# Editing a minibinder against a DUF7831 domain-containing protein

The target is a DUF7831 domain-containing protein.

Target sequence: MTVIYQKFIFRSDLQANPEIKYLFGDNLVRTGYGGQAKEMRDEPNAIGVATKRTPSNRPGEFFSDDDFEANCAVIDNDLKVAFEHRRKGGILVIPADGLGTGLSELPQRAPRTNAYLVERLEELALMAPEHII

Starting binder sequence: EEEEEESLSAYVIFSFDGKSYLIVRTNGALKIVPAPSLEAAREKLEELRESGEVEPLEIVSISRSEDGRSVTVEYEDDGRLYSITIRR

The predicted pose of the binder on its target:
Amino acid sequence: MTVIYQKFIFRSDLQANPEIKYLFGDNLVRTGYGGQAKEMRDEPNAIGVATKRTPSNRPGEFFSDDDFEANCAVIDNDLKVAFEHRRKGGILVIPADGLGTGLSELPQRAPRTNAYLVERLEELALMAPEHII
Amino acid sequence: EEEEEESLSAYVIFSFDGKSYLIVRTNGALKIVPAPSLEAAREKLEELRESGEVEPLEIVSISRSEDGRSVTVEYEDDGRLYSITIRR
Repeated sequence: MTVIYQKFIFRSDLQANPEIKYLFGDNLVRTGYGGQAKEMRDEPNAIGVATKRTPSNRPGEFFSDDDFEANCAVIDNDLKVAFEHRRKGGILVIPADGLGTGLSELPQRAPRTNAYLVERLEELALMAPEHII
Repeated sequence: EEEEEESLSAYVIFSFDGKSYLIVRTNGALKIVPAPSLEAAREKLEELRESGEVEPLEIVSISRSEDGRSVTVEYEDDGRLYSITIRR
């Protein structure tokens, strides 16, 4: 079953591949077109996974591990569609640089949250589709 | 594993993990078409060629990982290197 890592993702790629779902790093406000959201927000086959609180870079707008449990709960909620898609045998595209590694600075600002996200992305990549026997 | 075919100018068709894939540039986008066979992938390619939608795609390399769990297609467009890795 197929997960794809793509280095440069463009809006036209999402439009040409409507049956493929694409992950991007998002924020809790679900707004803005910075980073990966530039090419992916608003497309019906895009899945935003929160790695930051707002699109702004002011202090307090980033995830931190002080909020680890809440961060994980939001990430789990955002990934529900991706897990369902994979269970059905659907193709998922993950940016080759991962999520939260750019403007969100997740590895530096929230290393435990980042480790949780990386583990979930690895789980998505290793999933087999469910079969009806 | 199924037989694979490499293209240097317009498309890539190959087999991986019991499926066949067509990767082709159309209308300024990279289209990824899974297919049940190499024949089905070629049929889809012919449809796109007949509509005049197939654009140049310069394939730099196609490689399989040592553990057999992935295939990486590298291609170049306007002097920039792009890649797609398909993982099972």

Every structure and binding outcome here is a computed prediction, not a measurement.

## Trial 1: L30P

Binding to the target under L30P is predicted to be impaired, so the baseline, meaning the best design so far, remains the starting sequence. Binder Leu30, on strand 3, hydrogen-bonds through its backbone to target Asp13 and Asn17. The proline variant cannot be placed reliably on the target. Proline lacks an amide hydrogen and fits strands poorly, so it probably disrupts this stretch of backbone.

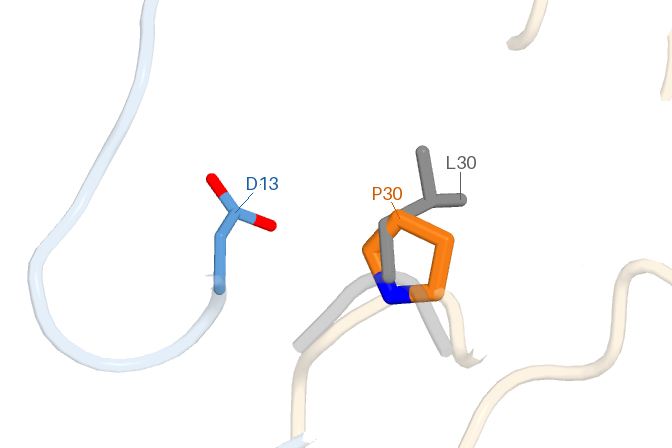
L30P beside target Asp13, with the old side chain in gray, the new one in orange and the target in blue. Here and below, any dashes link polar atoms that lie close in one sampled model; a bond that most other predictions lack is treated as absent in the text.

## Trial 2: R87W

Relative to the baseline, R87W makes the predicted interaction weaker and is dropped. Binder Arg87, on strand 6, pairs its backbone with target Val3. It also hydrogen-bonds to target Tyr5, rests against Tyr5 and Ala125, and forms a salt bridge with Glu122. With tryptophan, no convincing complex emerges. A rigid, bulky ring may fit badly where a flexible side chain lay.

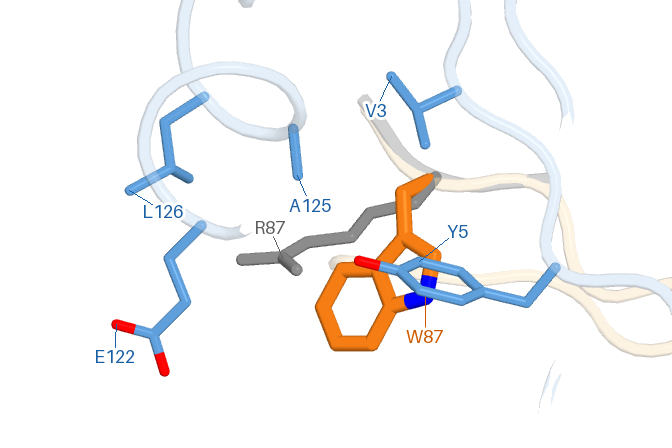
R87W with target Val3, Tyr5, Glu122, Ala125 and Leu126.

## Trial 3: K31N

Following K31N, the modelled complex is less stable, and the baseline stands. Binder Lys31, on strand 3, hydrogen-bonds to the backbone of target Ala16, whereas the variant's placement is uncertain. Asparagine may be too short to reach the same partner.

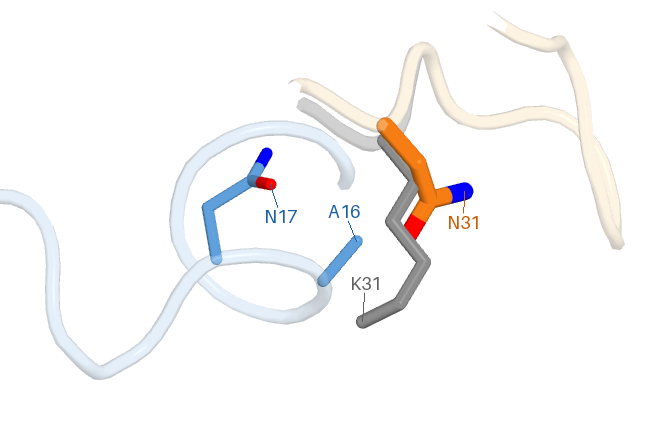
K31N near target Ala16 and Asn17.

## Trial 4: A29K

A29K weakens predicted affinity for the target and is set aside. Binder Ala29, on strand 3, sits against target Ser12. With lysine there, the binding geometry is unresolved. A plausible reading is that the target helix leaves too little room for a long side chain.

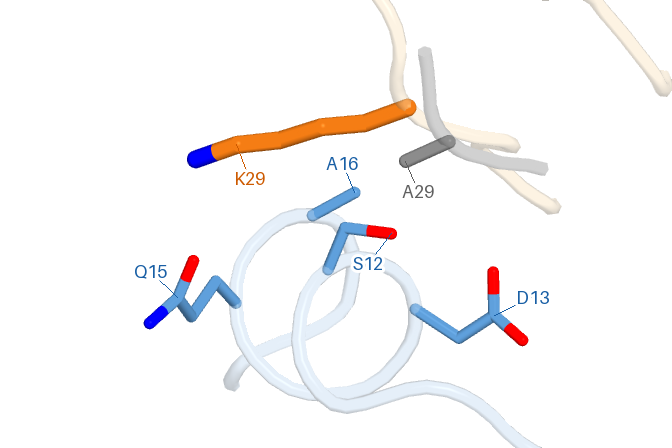
A29K with target Ser12, Asp13, Gln15 and Ala16.

## Trial 5: L30Y/S83Y

Computed binding under L30Y/S83Y is impaired, and neither edit is kept. Both binder residues use their backbones: Leu30 bonds to target Asp13 and Asn17, and Ser83, on strand 6, pairs with target Lys7. The variant has no dependable pose. Either large ring could be the obstacle, and this trial cannot separate them.

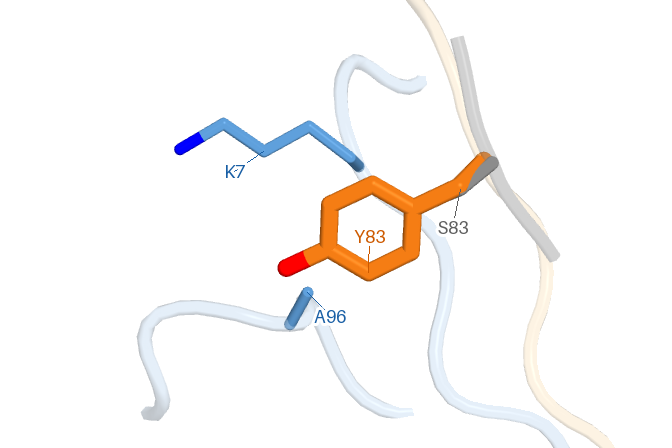
S83Y beside target Lys7 and Ala96.

## Trial 6: R69M

Relative to the baseline, R69M makes the predicted interaction neither stronger nor weaker, so arginine stays. Binder Arg69 lies in a loop and only grazes target Leu126, while methionine makes no lasting contact. The charge seems to matter little this far out on the rim.

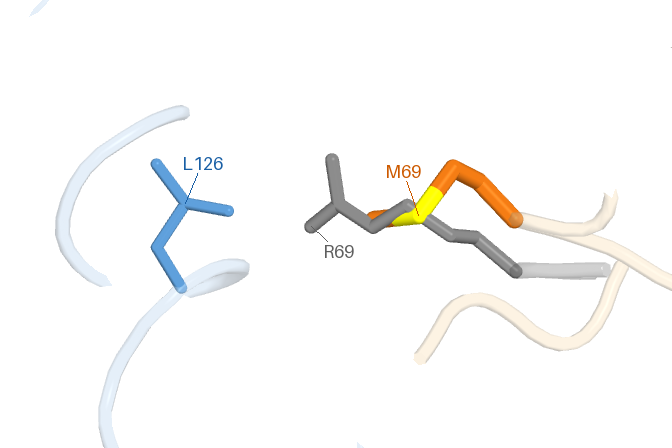
R69M near target Leu126.

## Trial 7: A29Y/R88W

Following A29Y/R88W, the complex is expected to be less stable, and the pair is discarded. Binder Ala29 rests on target Ser12, and the binder's terminal Arg88 just brushes target Met1. The variant cannot be positioned with confidence. Crowding at position 29 would agree with A29K, although the tryptophan may contribute.

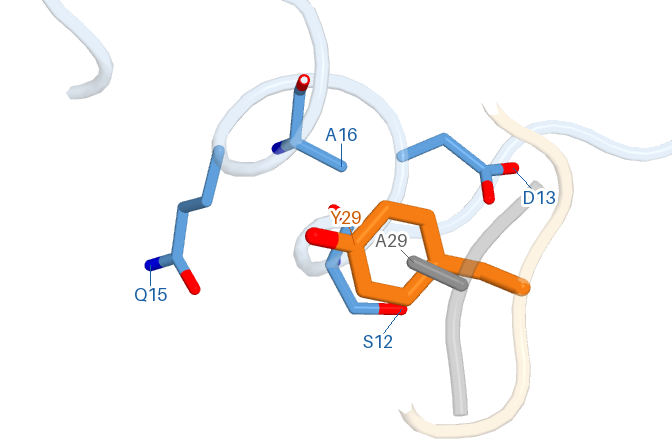
A29Y, laid onto the earlier design's pose, with target Ser12, Asp13, Gln15 and Ala16.

## Trial 8: I84R

I84R weakens computed affinity and is not retained. Binder Ile84, on strand 6, lies against target Gln6, but the arginine variant yields no trustworthy arrangement. Isoleucine is compact, nonpolar and well suited to strands, so a long, charged replacement is probably hard to accommodate between the proteins.

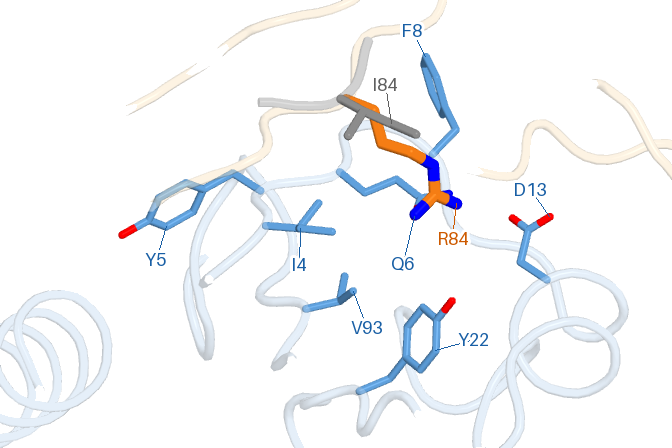
I84R, laid onto the earlier design's pose, with target Ile4, Tyr5, Gln6, Phe8, Asp13, Tyr22 and Val93.

## Trial 9: T85I

Predicted binding under T85I is preserved, and the baseline is unchanged. Binder Thr85, on strand 6, pairs backbone to backbone with target Tyr5. Isoleucine keeps that bond and adds packing against the same residue, while binder Ser83 loses its bond to target Lys7. The gain and loss may offset each other.

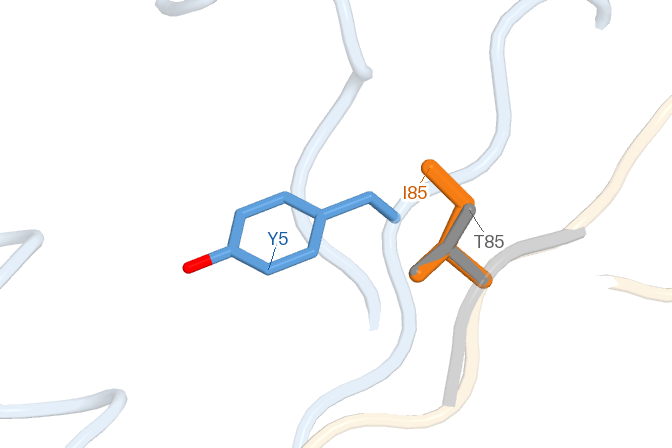
T85I beside target Tyr5.

## Trial 10: S15P/A29G

Relative to the baseline, S15P/A29G makes the predicted interaction much stronger, and this variant becomes the baseline. Binder position 15, on strand 1, has no steady target contact as serine or proline. Where binder Ala29 pressed on target Ser12, Gly29 only skims Ser12, Asp13 and Ala16.

Nearby, binder Gly28 gains a backbone hydrogen bond to target Ser12, and binder Phe16 and Asp17 settle against target Thr2. Binder Ile32 loses its packing with target Ile20, and binder Ser83 its bond to target Lys7. Removing the methyl group may let the backbone approach the helix, consistent with the setbacks for larger residues at 29. Proline might instead reposition its neighbors, so neither edit can take sole credit.

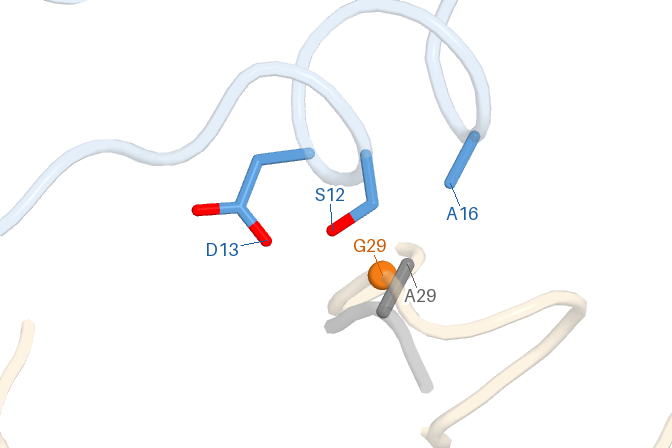
A29G with target Ser12, Asp13 and Ala16.

## Trial 11: K31Y/R87W

Following K31Y/R87W, the modelled complex is far less stable, and both edits are dropped. In the baseline, binder Lys31 bonds to the backbone of target Ala16, and binder Arg87 engages target Val3, Tyr5 and Glu122. The variant's pose is too uncertain to read. R87W was already unfavorable alone, so the share due to K31Y is unknown.

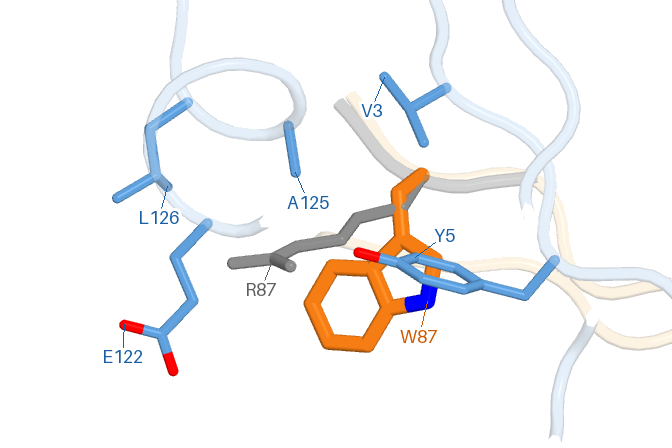
R87W among target Val3, Tyr5, Glu122, Ala125 and Leu126.

## Trial 12: L30I

L30I leaves predicted affinity as it is and is not adopted. Binder Ile30 keeps leucine's backbone bonds to target Asp13 and Asn17. Binder Ser83 regains its bond to target Lys7, while binder Phe16 and Asp17 stop packing against target Thr2. A similarly sized aliphatic residue appears to serve about as well.

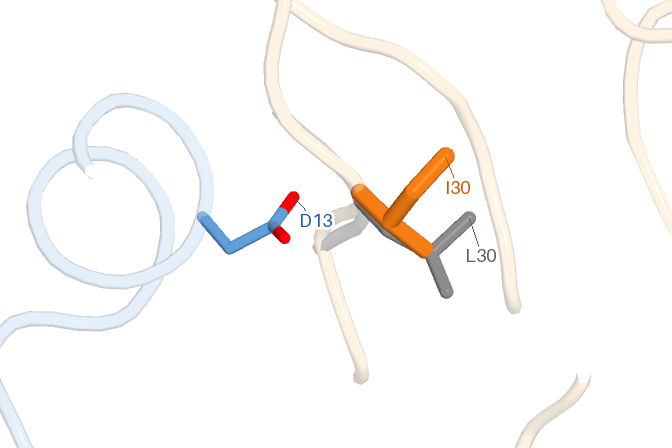
L30I beside target Asp13.

## Trial 13: N27D/I84T

Modelled binding under N27D/I84T is severely impaired, so the baseline holds. Binder Asn27, in a loop, lightly touches target Ser12, and binder Ile84 rests on target Gln6. The variant adopts a different pose in which neither new residue keeps a target contact. Lost nonpolar bulk at 84 or the new charge at 27 could be responsible.

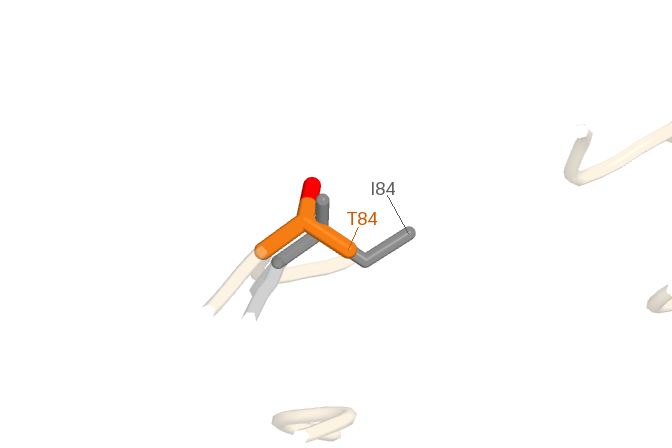
I84T, with the old binder laid onto the new pose and no target residue close enough to draw.

## Trial 14: D17F/I32F

Relative to the baseline, D17F/I32F makes the computed interaction weaker and is discarded. Binder Asp17, in a loop, bonds to the backbone of target Met1 and rests on Thr2, whereas Phe17 does neither. Binder Phe16 also leaves target Thr2. On strand 3, binder Phe32 retains isoleucine's contacts with target Ile4 and Asn17 and adds Ile20, while binder Arg88 gains packing with target Met1. The loop's losses may outweigh these gains, but neither edit is tested alone.

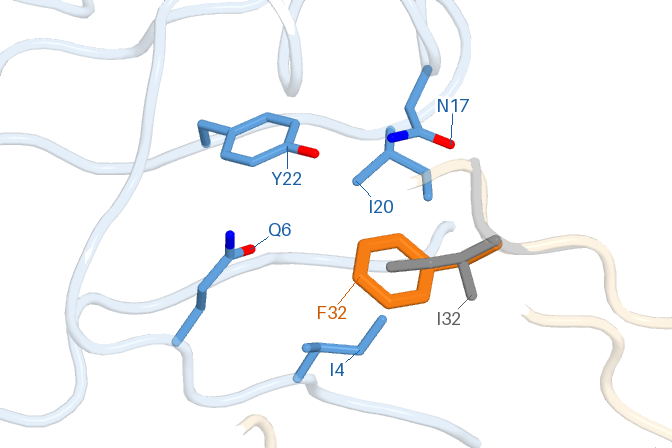
I32F with target Ile4, Gln6, Asn17, Ile20 and Tyr22.

## Trial 15: T85E

Following T85E, the complex is predicted to be about equally stable, and threonine stays. Binder Glu85 preserves the backbone pairing with target Tyr5. Binder Arg87, however, loses its packing with target Val3, its hydrogen bond to Tyr5 and its salt bridge with Glu122. The contacts do not explain the tie, though it suggests that this salt bridge is dispensable.

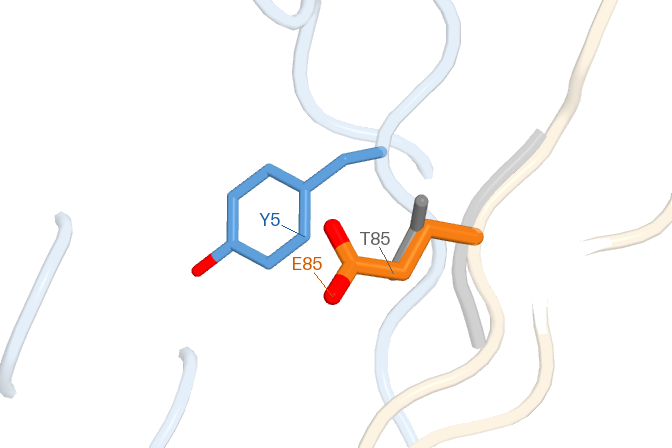
T85E beside target Tyr5.

## Trial 16: K31L/S83G

K31L/S83G weakens expected affinity and is not carried forward. Binder Leu31 loses lysine's hydrogen bond to target Ala16 and merely brushes Ala16 and Asn17. Binder Gly83 forms a backbone bond with target Lys7, where serine only grazed Gln6 and Lys7. Binder Ile84 shifts from target Gln6 to Ile4. Leucine's inability to donate a side-chain hydrogen bond could explain the decline, as could glycine loosening the strand.

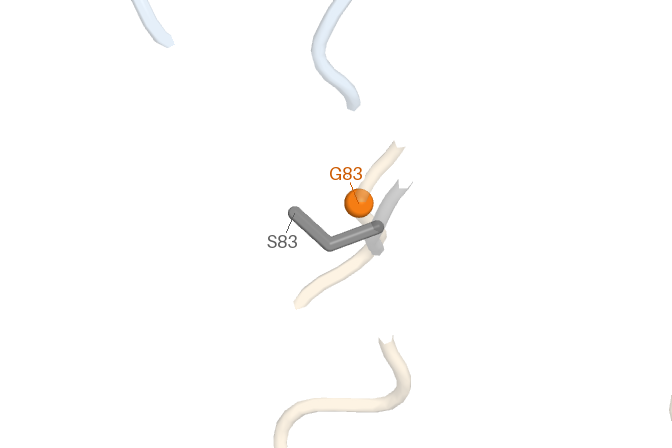
S83G, with no target residue near enough to draw.

## Trial 17: L30S

Predicted binding under L30S is impaired, so leucine remains. Binder Ser30 keeps the backbone bonds to target Asp13 and Asn17, and binder Ser83 regains its bond to target Lys7. Binder Phe16 and Asp17 leave target Thr2, as with L30I, but here Asp17 also loses its bond to target Met1. An aliphatic side chain at 30 may help indirectly by supporting the binder's shape.

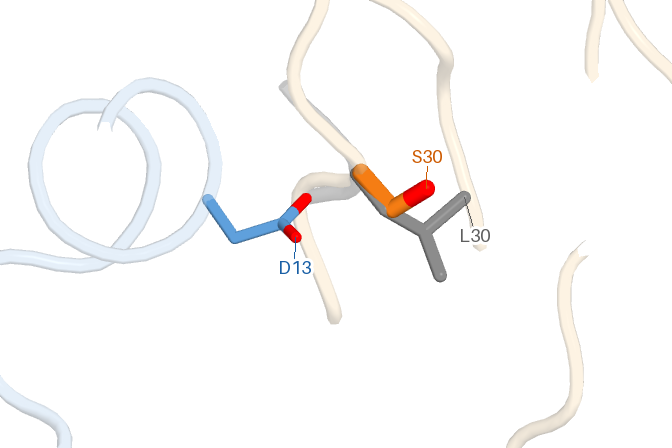
L30S beside target Asp13.

## Trial 18: Y82N

Relative to the baseline, Y82N makes the predicted interaction stronger, and the edit joins the baseline. Binder Tyr82, on strand 6, lay against target Phe8 and Phe10. Asn82 still packs with target Phe8 and now hydrogen-bonds to its backbone.

Binder Tyr75 gains a hydrogen bond to target Gln6, binder Arg80 settles on target Phe8, and binder Ser83 pairs again with target Lys7. Packing is lost between binder Phe16 and Asp17 and target Thr2, and between binder Arg87 and target Val3. The small amide probably satisfies the target loop's backbone while letting neighboring residues approach.

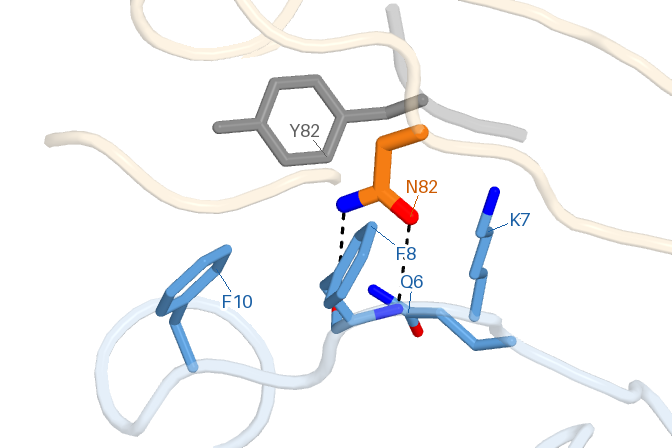
Y82N with target Gln6, Lys7, Phe8 and Phe10.

## Trial 19: I32S/R87F

Following I32S/R87F, the computed complex is far less stable, and the pair is rejected. Binder Ile32 rests on target Ile4 and bonds through its backbone to Asn17, while binder Arg87 engages target Val3, Tyr5, Glu122 and Ala125. No reliable pose emerges for the variant. Serine removes nonpolar surface and phenylalanine puts another ring at 87, so either could contribute.

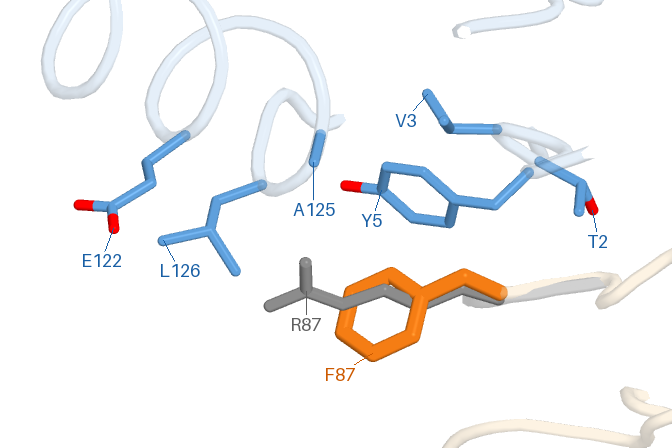
R87F with target Thr2, Val3, Tyr5, Glu122, Ala125 and Leu126.

## The final design

The best design carries S15P/A29G/Y82N. It is predicted to bind far better than the starting binder, and its interface is modelled with confidence.

Final binder sequence: EEEEEESLSAYVIFPFDGKSYLIVRTNGGLKIVPAPSLEAAREKLEELRESGEVEPLEIVSISRSEDGRSVTVEYEDDGRLNSITIRR

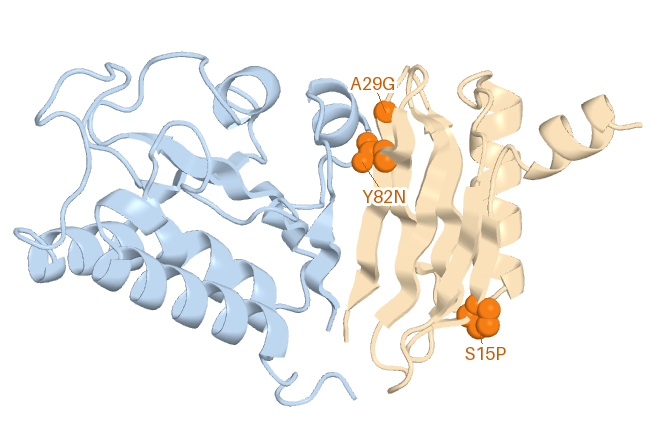
The whole final complex, with the target in pale blue, the binder in pale orange and the side chains changed by S15P/A29G/Y82N as orange spheres.

## What this target wants from a binder

The predictions favor a binder that pairs with the target's N-terminal strand, with binder positions 83, 85 and 87 bonding backbone to backbone with target Lys7, Tyr5 and Val3. Between them, nonpolar Ile84 and Ile86 cover target Thr2, Ile4 and Gln6. Binder position 85 accepts threonine, isoleucine or glutamate. Flexible arginine is favored at 87, although its salt bridge seems optional, and a small hydrogen-bonding amide is preferred to tyrosine at 82.

Along the target surface from Ser12 to Asn17, the predictions favor backbone bonds from binder positions 28, 30 and 32. The preferred residues are leucine or isoleucine at 30, lysine at 31, and isoleucine at 32 against target Ile4. Glycine at 29 is favored together with proline at 15.

On the binder, the predictions argue against lysine at 29, proline or serine at 30, asparagine at 31, arginine at 84 and tryptophan at 87. Paired edits suggest, less firmly, avoiding tyrosine at 29, serine at 32, threonine at 84 and phenylalanine at 87.